Designing an antibody Fv against glutathione peroxidase

Target, glutathione peroxidase: MSLYNTQIKTIKGDTTTLGAYQGKVLLIVNVASKCGLTPQYAELEALYKAQAANGLEILGFPCNQFLGQEPGSEDEIQQFCSLTYDVTFPLFSKLEVNGAGRHPLYQQLIAAQPLATANPGGQLKEKLGAKDLLPANDSDIMWNFEKFLVGKNGEVIARFAPDVSVTSELFQAALSKALA

Starting heavy (HC) and light (LC) chains, each numbered sequentially: VH: DVQLQESGPSLVKPSQTLSLTCSVTGDSITSHFWSWIRKFPGNRLEYMGYVADEGITLYNPSLKSRISITRDTSKNQYYLDLNSVTTEDTATYYCANGFFEYWGQGTLVTVSA VL: DIVLTQSPATLSVTPGNSVSLSCRASQSEYSYFHWYQQKSHESPRLLIKFTKHLTSGIPSRFSGSGSGTDFTLSINSVETEDFGMYFCQQQDLFFPTFGGGTKLEIK

The two are predicted to dock like this:
């Protein structure tokens, strides 16, 4: 089943498919406005400005499943992202990434990449575990700002833990290879 | 405009349960997360916890065994229950939306025999 | 958990002068900061979001800055309406905490 046939809804409510971005390297991120990791929007926008002309697309999917940290309407989310972080990459309507209501996009992403690359020296998993907030399954999305990298041919080539920065050597090496 | 208003008793005896209501107008409580904060004598603020979509809650660990935050979406209200209160729970209690853009007026609750 | 230390506890200033209020966090990762004003007999009012972003309706004489563990609220040319309490607040992965506050009062 091609990832490109997956139906998604833009933040303005328009139905489309992932095929609208066919031929680009896709960075797919579940996002939130009220999370300690929300400042990653700045890194994501800077990356988008630097690499969009080289075939990168960043797709932000708001998700409220992690402590309710994306509580706003789609309009409020769009206003926040634009006014606070000048986000110019595409945003989509809220979806679920875990549980029985997991969106078909995330079903496919997780099936292709069941485990995320950990952040070397990162503390996210330890901090979540100390609060009993780790998901039930190791393949579940761990937290806000987990990242999937999709190659130009639609193959899901990498998955990164939420605290892996897009400025890290780990991420940049994978991105450079995908864009080549 | 979003408006929040606290209601409940101003005096509670030690060992009883403190129960407060926050009534919300101008927004639906199903779409955000909704918080309780208290301000002690001496101006110290303490975040108590929230309730969010689908009934997800997070509580201050110092209160975890005593606190419950619930909601009634049909009334557009959410509630604080704090069990086994002592005089140290005397404070002004505020409800607020999740990122504190809108606050209630505050209600002083005194815990005294 | 993160501890926020605000200094000074009290700051006396003549209207027209500029001031800076300090907030120091015990750790810096996975978090962001807000600033609040609370005048006597009022509820707290959000001034600055995400370290430096001015909330709509807040005068431009207020500004926020900082990185790592050290954060500052600056008020250029203090006006009489600015006197009151100021709180910093951090949000980490889980749980907001507040600083102890700085009282800004007339000299």
């Amino acid at each position: 089943m091609s990832l490109y046939n997956t139906q998604i809804k833009t933040i303005k409510g328009d139905t489309t498919t992932l095929g609208a971005y066919q031929g680009k390297v896709l960075l797919i991120v579940n996002v939130a406005s009220k999370c300690g990791l929300t400042p990653q929007y700045a890194e994501l926008e800077a990356l988008y400005k630097a690499q969009a002309a080289n075939g990168l697309e960043i797709l932000g999917f708001p998700c409220n499943q992690f402590l309710g940290q994306e509580p706003g309407s789609e309009d409020e989310i769009q206003q926040f992202c634009s006014l606070t972080y000048d986000v110019t990459f595409p945003l989509f309507s809220k979806l679920e990434v875990n549980g029985a209501g997991r969106h078909p996009l995330y079903q496919q992403l997780i099936a292709a990449q069941p485990l995320a690359t950990a952040n070397p020296g990162g503390q996210l998993k330890e901090k979540l575990g100390a609060k009993d907030l780790l998901p039930a399954n190791d393949s579940d999305i761990m937290w806000n700002f987990e990242k999937f990298l999709v190659g130009k041919n639609g193959e899901v080539i990498a998955r990164f833990a939420p605290d892996v920065s897009v400025t890290s050597e780990l991420f940049q090496a994978a991105l450079s290879k995908a864009l080549a | 405009d979003v408006q929040l208003q606290e209601s409940g008793p101003s005096l509670v005896k030690p060992s009883q349960t403190l129960s407060l209501t926050c009534s919300v107008t101008g927004d639906s409580i199903t779409s955000h997360f909704w918080s309780w904060i208290r301000k002690f004598p001496g101006n110290r603020l303490e975040y108590m916890g929230y309730v969010a979509d689908e009934g997800i809650t997070l509580y201050n660990p110092s209160l975890k065994s005593r606190i419950s935050i619930t909601r009634d979406t049909s009334k557009n209200q959410y509630y604080l229950d704090l069990n086994s209160v002592t005089t140290e729970d005397t404070a002004t209690y505020y409800c607020a939306n999740g990122f504190f853009e809108y606050w209630g007026q505050g209600t002083l609750v005194t815990v005294s025999a | 958990d993160i501890v926020l230390t605000q200094s000074p506890a009290t700051l006396s200033v003549t209207p027209g002068n500029s001031v800076s209020l300090s907030c120091r966090a015990s750790q810096s990762e996975y978090s962001y900061f807000h600033w609040y004003q609370q005048k006597s007999h009022e509820s707290p009012r959000l001034l600055i979001k995400f370290t430096k972003h001015l909330t709509s309706g807040i005068p431009s004489r207020f500004s926020g800055s900082g990185s790592g563990t050290d954060f500052t609220l600056s008020i250029n040319s203090v006006e009489t309406e600015d006197f009151g309490m100021y709180f910093c607040q951090q949000q980490d992965l889980f749980f907001p905490t507040f600083g102890g506050g700085t009282k800004l009062e007339i000299k």

All structures and binding effects here are computed, and none of these binders has been made or tested.

1. Problem: The starting design is the reference. HC Ile56 packs on target Leu67, and LC Phe50 on target Thr38, Phe80 and Thr84. LC Tyr30 lies against target Leu37, Gln123, Leu124, Lys127 and Asp163, hydrogen-bonding to Asp163 and the Gln123 backbone. What do HC Ile56Leu, LC Tyr30Ile and LC Phe50Leu do together? Solution: The modelled interaction gets much weaker, and the variant has no reliable placement. Losing two aromatic rings and a hydroxyl is a plausible cause, though no single change can be blamed.

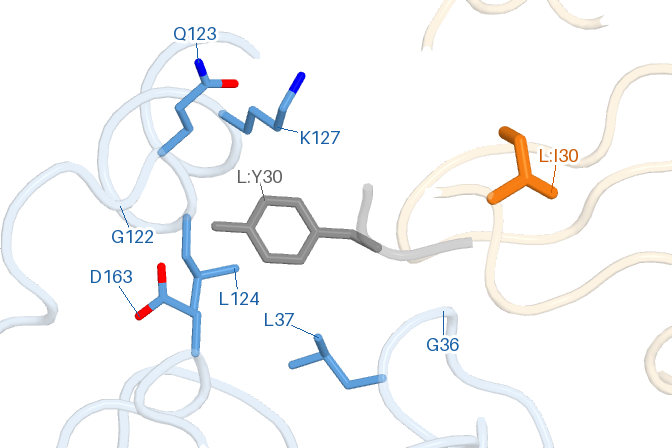
LC Tyr30Ile is laid onto the reference pose near target Leu37, Gln123 and Asp163, with the old side chain gray, the new one orange and target residues blue. Each close-up shows one of several predicted models, with close polar atoms joined by dashes; the text counts only contacts that most of the models share.

2. Problem: HC Ser31 grazes target Pro71 and Gly72, and LC Ser31 shares a backbone hydrogen bond with target Gly36. LC Leu93 packs on target Leu37, Leu124 and Lys127, its backbone bonding to Gln69. How does a variant with HC Ser31Gln, LC Ser31Gln and LC Leu93His fare? Solution: It is computed to be highly unfavorable, with its position left uncertain. Polar histidine may suit the leucine patch poorly, or the longer glutamines may crowd their surroundings.

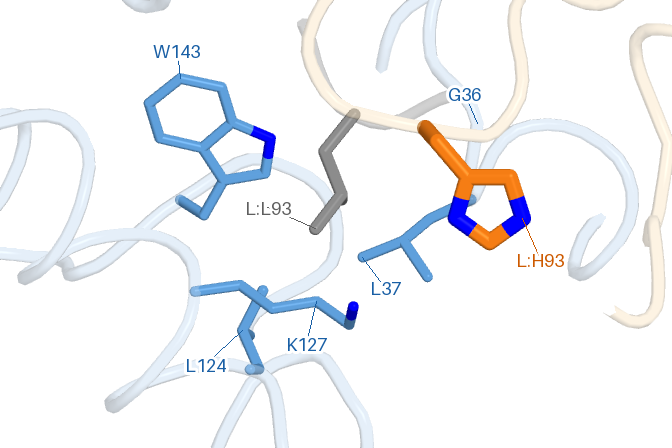
LC Leu93His is laid onto the reference pose beside target Leu37, Leu124 and Lys127.

3. Problem: HC Asp53 brushes target Asn64, LC Phe50 covers the target's Phe80 patch, and LC Asp92 bonds backbone to backbone with target Gly36. What follows from HC Asp53Tyr, LC Phe50Ile and LC Asp92Lys? Solution: The set is predicted to be very harmful, and no dependable pose emerges. Branched isoleucine may not replace a flat ring, but the charge reversal and added bulk are also suspects.

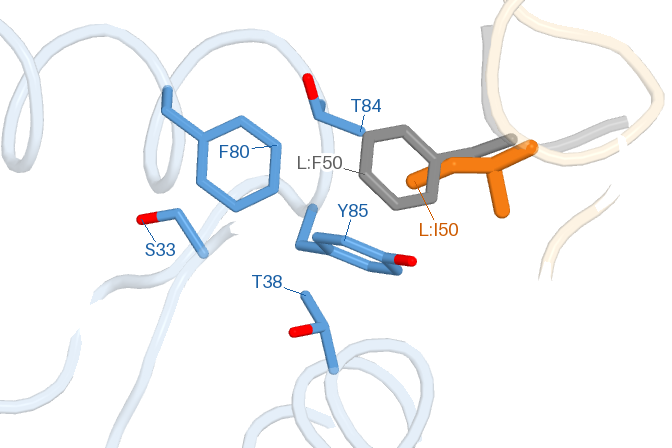
LC Phe50Ile is laid onto the reference pose near target Thr38, Phe80 and Thr84.

4. Problem: HC Leu58 lightly touches target Leu67, while LC Tyr30 and LC Phe50 occupy their respective patches around target Leu124 and Phe80. What is the effect of HC Leu58Val, LC Tyr30Ser and LC Phe50Asp? Solution: Modelled binding weakens sharply, and the new contacts cannot be trusted. Serine probably lacks tyrosine's reach, and aspartate would put charge against a largely nonpolar surface.

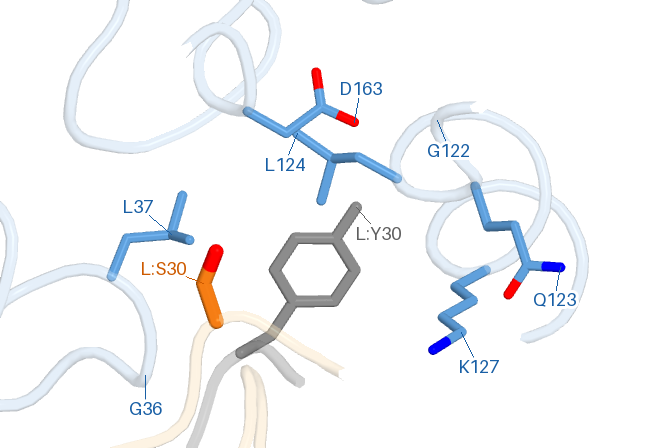
LC Tyr30Ser is shown with target Leu37, Leu124, Lys127 and Asp163.

5. Problem: HC Ile29 has no consistent target contact, HC His32 packs on target Pro71, and HC Phe33 on target Lys34 and Pro71. How do HC Ile29Ser, His32Glu and Phe33Pro affect the complex? Solution: The modelled interaction gets stronger, and this variant becomes the reference. HC Ser29 makes no steady contact, HC Glu32 grazes target Pro71, and HC Pro33 grazes target Leu67 and Gly68. HC Phe99 gains target Gly68 and Gln69, HC Glu101 forms a salt bridge with target Lys34, and HC Glu54 no longer sits near the like charge of target Glu96. These gains seem to outweigh lost packing of HC Ile56 on target Leu67 and LC Tyr32 on target Pro39. The smaller residues may let the heavy chain settle differently, but the credit belongs to the set.

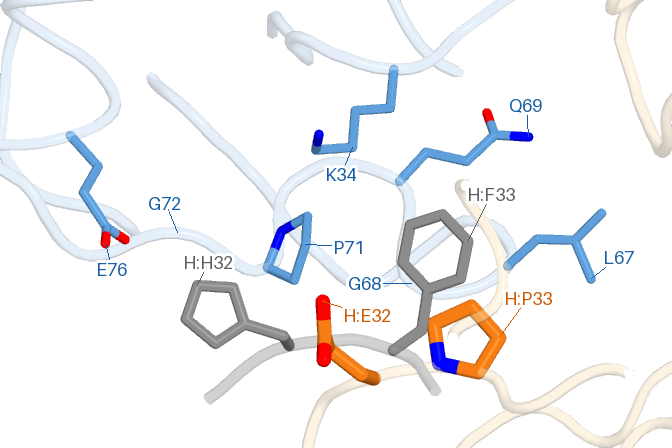
HC Phe33Pro and His32Glu are shown with target Lys34, Leu67, Gly68 and Pro71.

6. Problem: HC Ala52 just reaches target Leu67, LC Tyr30 retains its packing and hydrogen bonds at target Gln123 and Asp163, and LC Phe95 has no regular target contact. What comes of HC Ala52Ser, LC Tyr30Arg and LC Phe95Ser? Solution: The predicted effect is severely harmful, leaving no credible pose. Although arginine could in principle pair with target Asp163, it lacks the ring and might be repelled by target Lys127. Removing LC Phe95 could also disturb the binder's own packing.

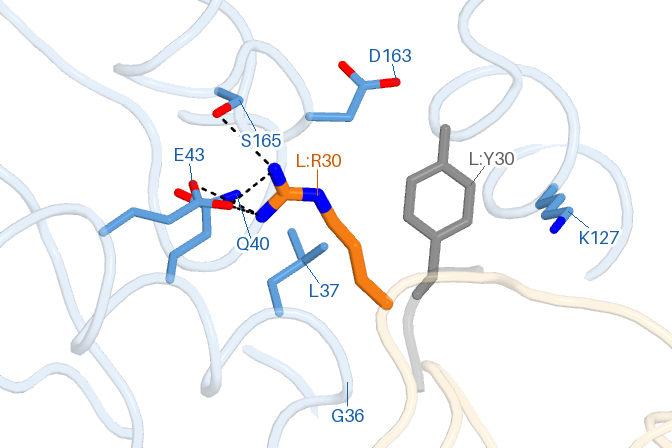
LC Tyr30Arg is shown with target Leu37, Lys127 and Asp163.

7. Problem: LC Tyr32 rests on target Lys34, Cys35 and Gly36. What does LC Tyr32Ile do alone? Solution: The change is computed to be unfavorable. Isoleucine keeps target Lys34 and gains Pro39 but loses Cys35 and Gly36. Hydrogen bonds from LC Tyr30 and LC His53 to the backbones of target Gln123 and Thr84 also disappear, suggesting that the ring helps position neighboring contacts.

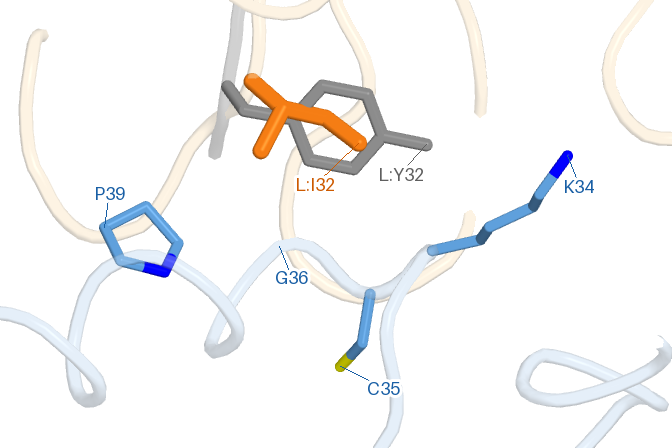
LC Tyr32Ile is shown with target Lys34, Cys35, Gly36 and Pro39.

8. Problem: HC Phe99 packs on target Lys34, Gly68, Gln69 and Pro71. How does HC Phe99Trp compare? Solution: The modelled interaction gets weaker. Tryptophan keeps all these partners except Gly68, so its larger ring system buys no new contact and may fit this loop surface less well.

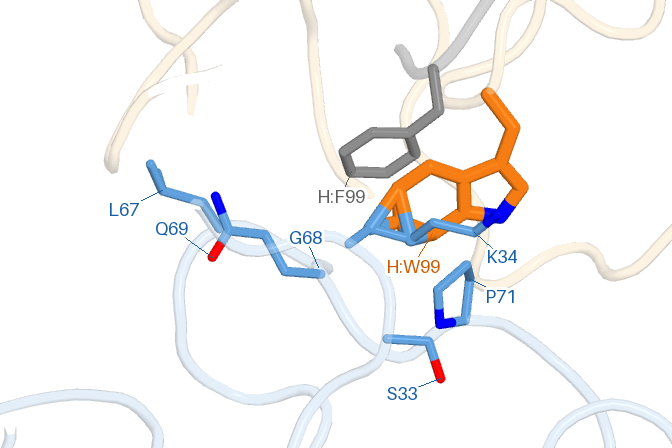
HC Phe99Trp is shown with target Lys34, Gly68, Gln69 and Pro71.

9. Problem: LC Gln91 makes only glancing contact with target Gly36. What is expected of LC Gln91Arg? Solution: It is predicted to be helpful and is carried into the reference. Arginine likewise only grazes target Gly36, while HC Pro33 gains target Pro71 and HC Phe99 loses target Gly68. These shifts do not clearly explain the benefit, which may be indirect.

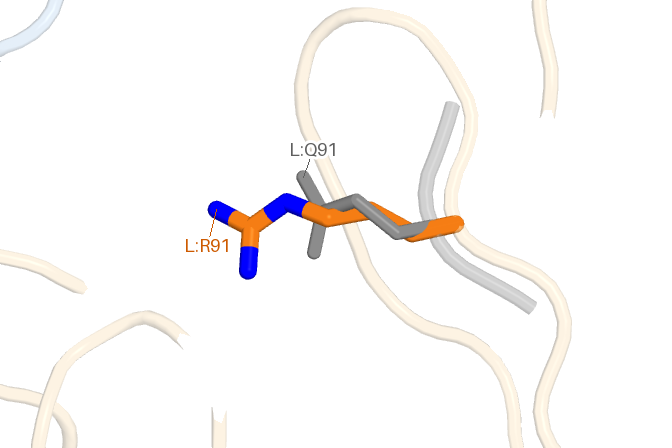
LC Gln91Arg is shown, with no target residue close enough to draw.

10. Problem: HC Glu54 and LC Asp92 skim target Gln65 and Gly36, respectively. LC Leu93 packs on target Leu124 and Lys127, with a backbone bond to Gln69. What happens with HC Glu54Thr, LC Asp92Thr and LC Leu93Ile? Solution: Predicted binding becomes far weaker, and the variant cannot be placed with confidence. Two adjacent residues branching close to the backbone might distort the LC loop, although the loss of two negative charges could matter too.

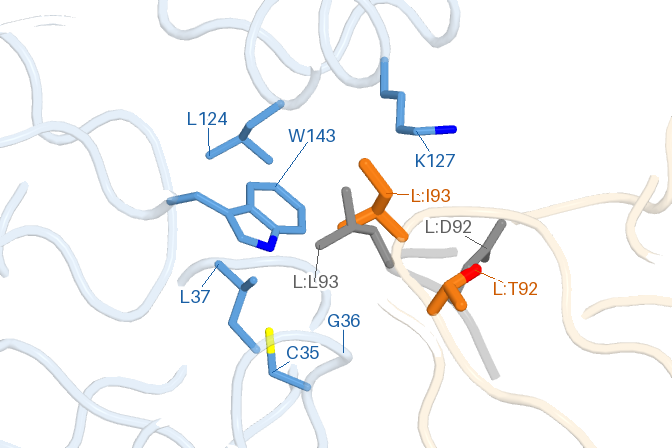
LC Leu93Ile and Asp92Thr are laid onto the reference pose near target Gly36, Leu124 and Lys127.

11. Problem: HC Phe100 makes no lasting contact with the target. What does HC Phe100Leu do? Solution: It is predicted to be harmless but no real help, so the reference stands. Leucine also stays off the target, and HC Pro33 loses its packing on target Pro71. Either hydrophobic residue apparently serves here.

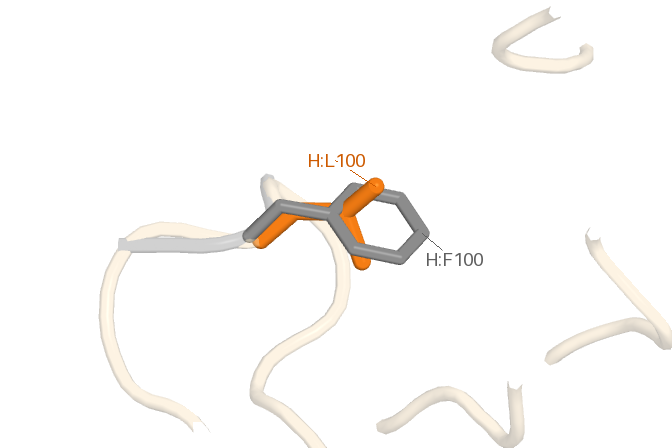
HC Phe100Leu is shown, with no target residue within drawing range.

12. Problem: HC Ser29 grazes target Pro71. LC Phe50 packs on target Thr38, Phe80, Thr84 and Tyr85, and LC Phe94 on target Lys127, Leu128, Lys131 and Leu133. How do HC Ser29Tyr, LC Phe50Tyr and LC Phe94Trp fare? Solution: Together they are computed to be strongly unfavorable. HC Tyr29 has no steady contact, LC Tyr50 bonds to the target's Ser33 backbone but loses Thr38 and Tyr85, and LC Trp94 loses target Leu128. LC Asp1 gains a salt bridge with target Lys131. The new polar contacts seemingly fail to repay the lost packing.

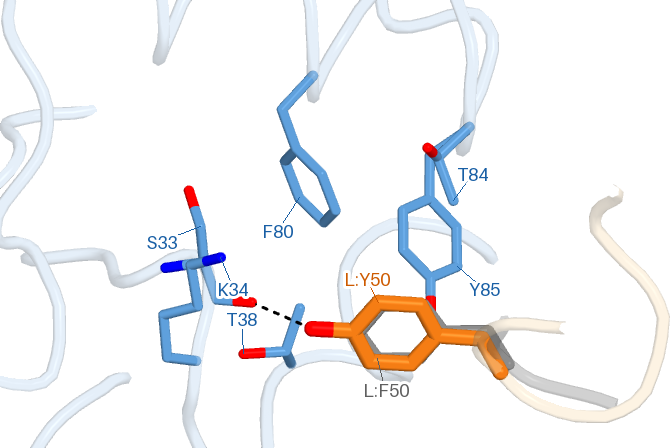
LC Phe50Tyr is shown with target Ser33, Thr38, Phe80, Thr84 and Tyr85.

13. Problem: LC Pro96 has no consistent target partner. What is the result of LC Pro96Ala? Solution: The modelled interaction strengthens, making this variant the reference. Alanine has no steady contact either, but neighboring LC Phe95 now packs on target Lys131. Removing proline's backbone constraint may let the loop adjust.

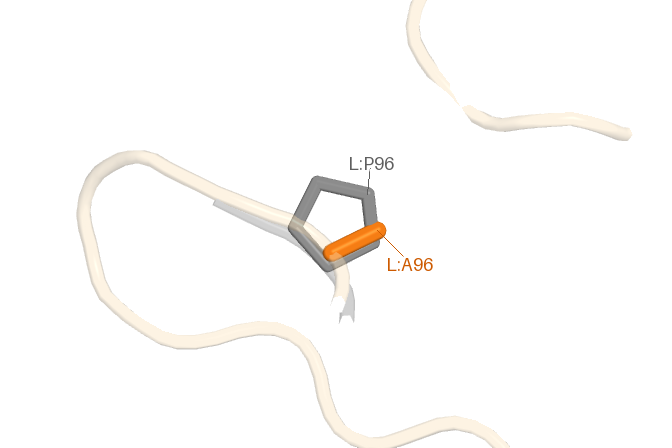
LC Pro96Ala is shown, with no target residue near enough to appear.

14. Problem: HC Glu54 sits in faint contact with target Gln65. What does HC Glu54Asp do? Solution: Computed binding is essentially unchanged, and the reference is kept. Aspartate also just brushes target Gln65, while LC Tyr32 regains packing on target Gly36. With the charge preserved, length seems to matter little at this peripheral position.

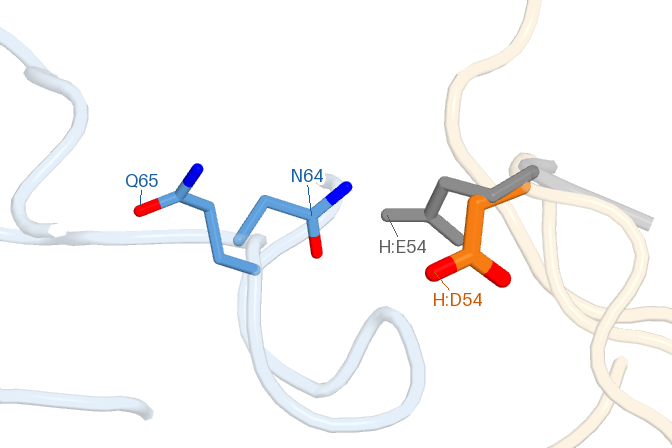
HC Glu54Asp is shown with target Asn64 and Gln65.

The best design is variant 13, which carries HC Ile29Ser, His32Glu and Phe33Pro with LC Gln91Arg and Pro96Ala. Its interface is confidently modelled, and its predicted binding is much stronger than at the start.

Final sequence: VH: DVQLQESGPSLVKPSQTLSLTCSVTGDSSTSEPWSWIRKFPGNRLEYMGYVADEGITLYNPSLKSRISITRDTSKNQYYLDLNSVTTEDTATYYCANGFFEYWGQGTLVTVSA VL: DIVLTQSPATLSVTPGNSVSLSCRASQSEYSYFHWYQQKSHESPRLLIKFTKHLTSGIPSRFSGSGSGTDFTLSINSVETEDFGMYFCQQRDLFFATFGGGTKLEIK

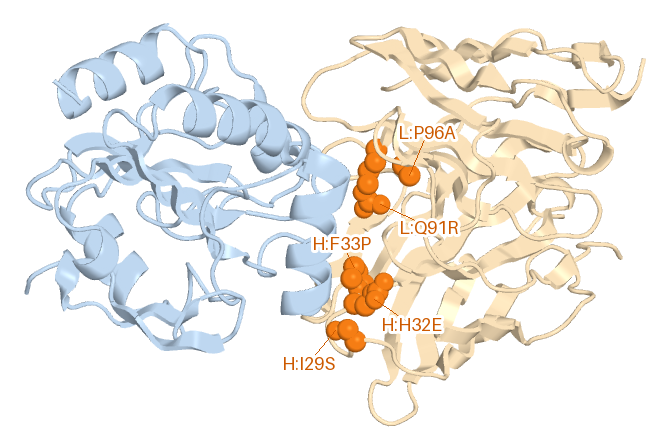
The whole final complex shows the target in pale blue and the binder in pale orange, with side chains that differ from the start as orange spheres.

The predictions favor keeping the light chain's aromatic and nonpolar contacts. LC Tyr30 supplies a ring and hydrogen bonds around target Leu37, Gln123, Leu124 and Asp163, and LC Tyr32 covers target Lys34 and Cys35. LC Phe50 fits target Thr38, Phe80 and Thr84, with LC His53 bonding to the Thr84 backbone. LC Leu93, Phe94 and Phe95 cover the target's Leu124 to Leu133 region, and LC Ser31 bonds to the target's Gly36 backbone.

On the heavy chain, the models favor Phe99 against target Lys34, Gln69 and Pro71, acidic HC Glu101 paired with target Lys34, and HC Tyr50 against target Leu67. They also favor HC Ser29, Glu32 and Pro33 as a group, and LC Arg91 and Ala96 just off the contact surface.

The predictions argue against isoleucine at LC 32 and tryptophan at HC 99. Replacing LC Tyr30, Phe50, Leu93 or Phe94 also looks risky, though each was altered only alongside other changes.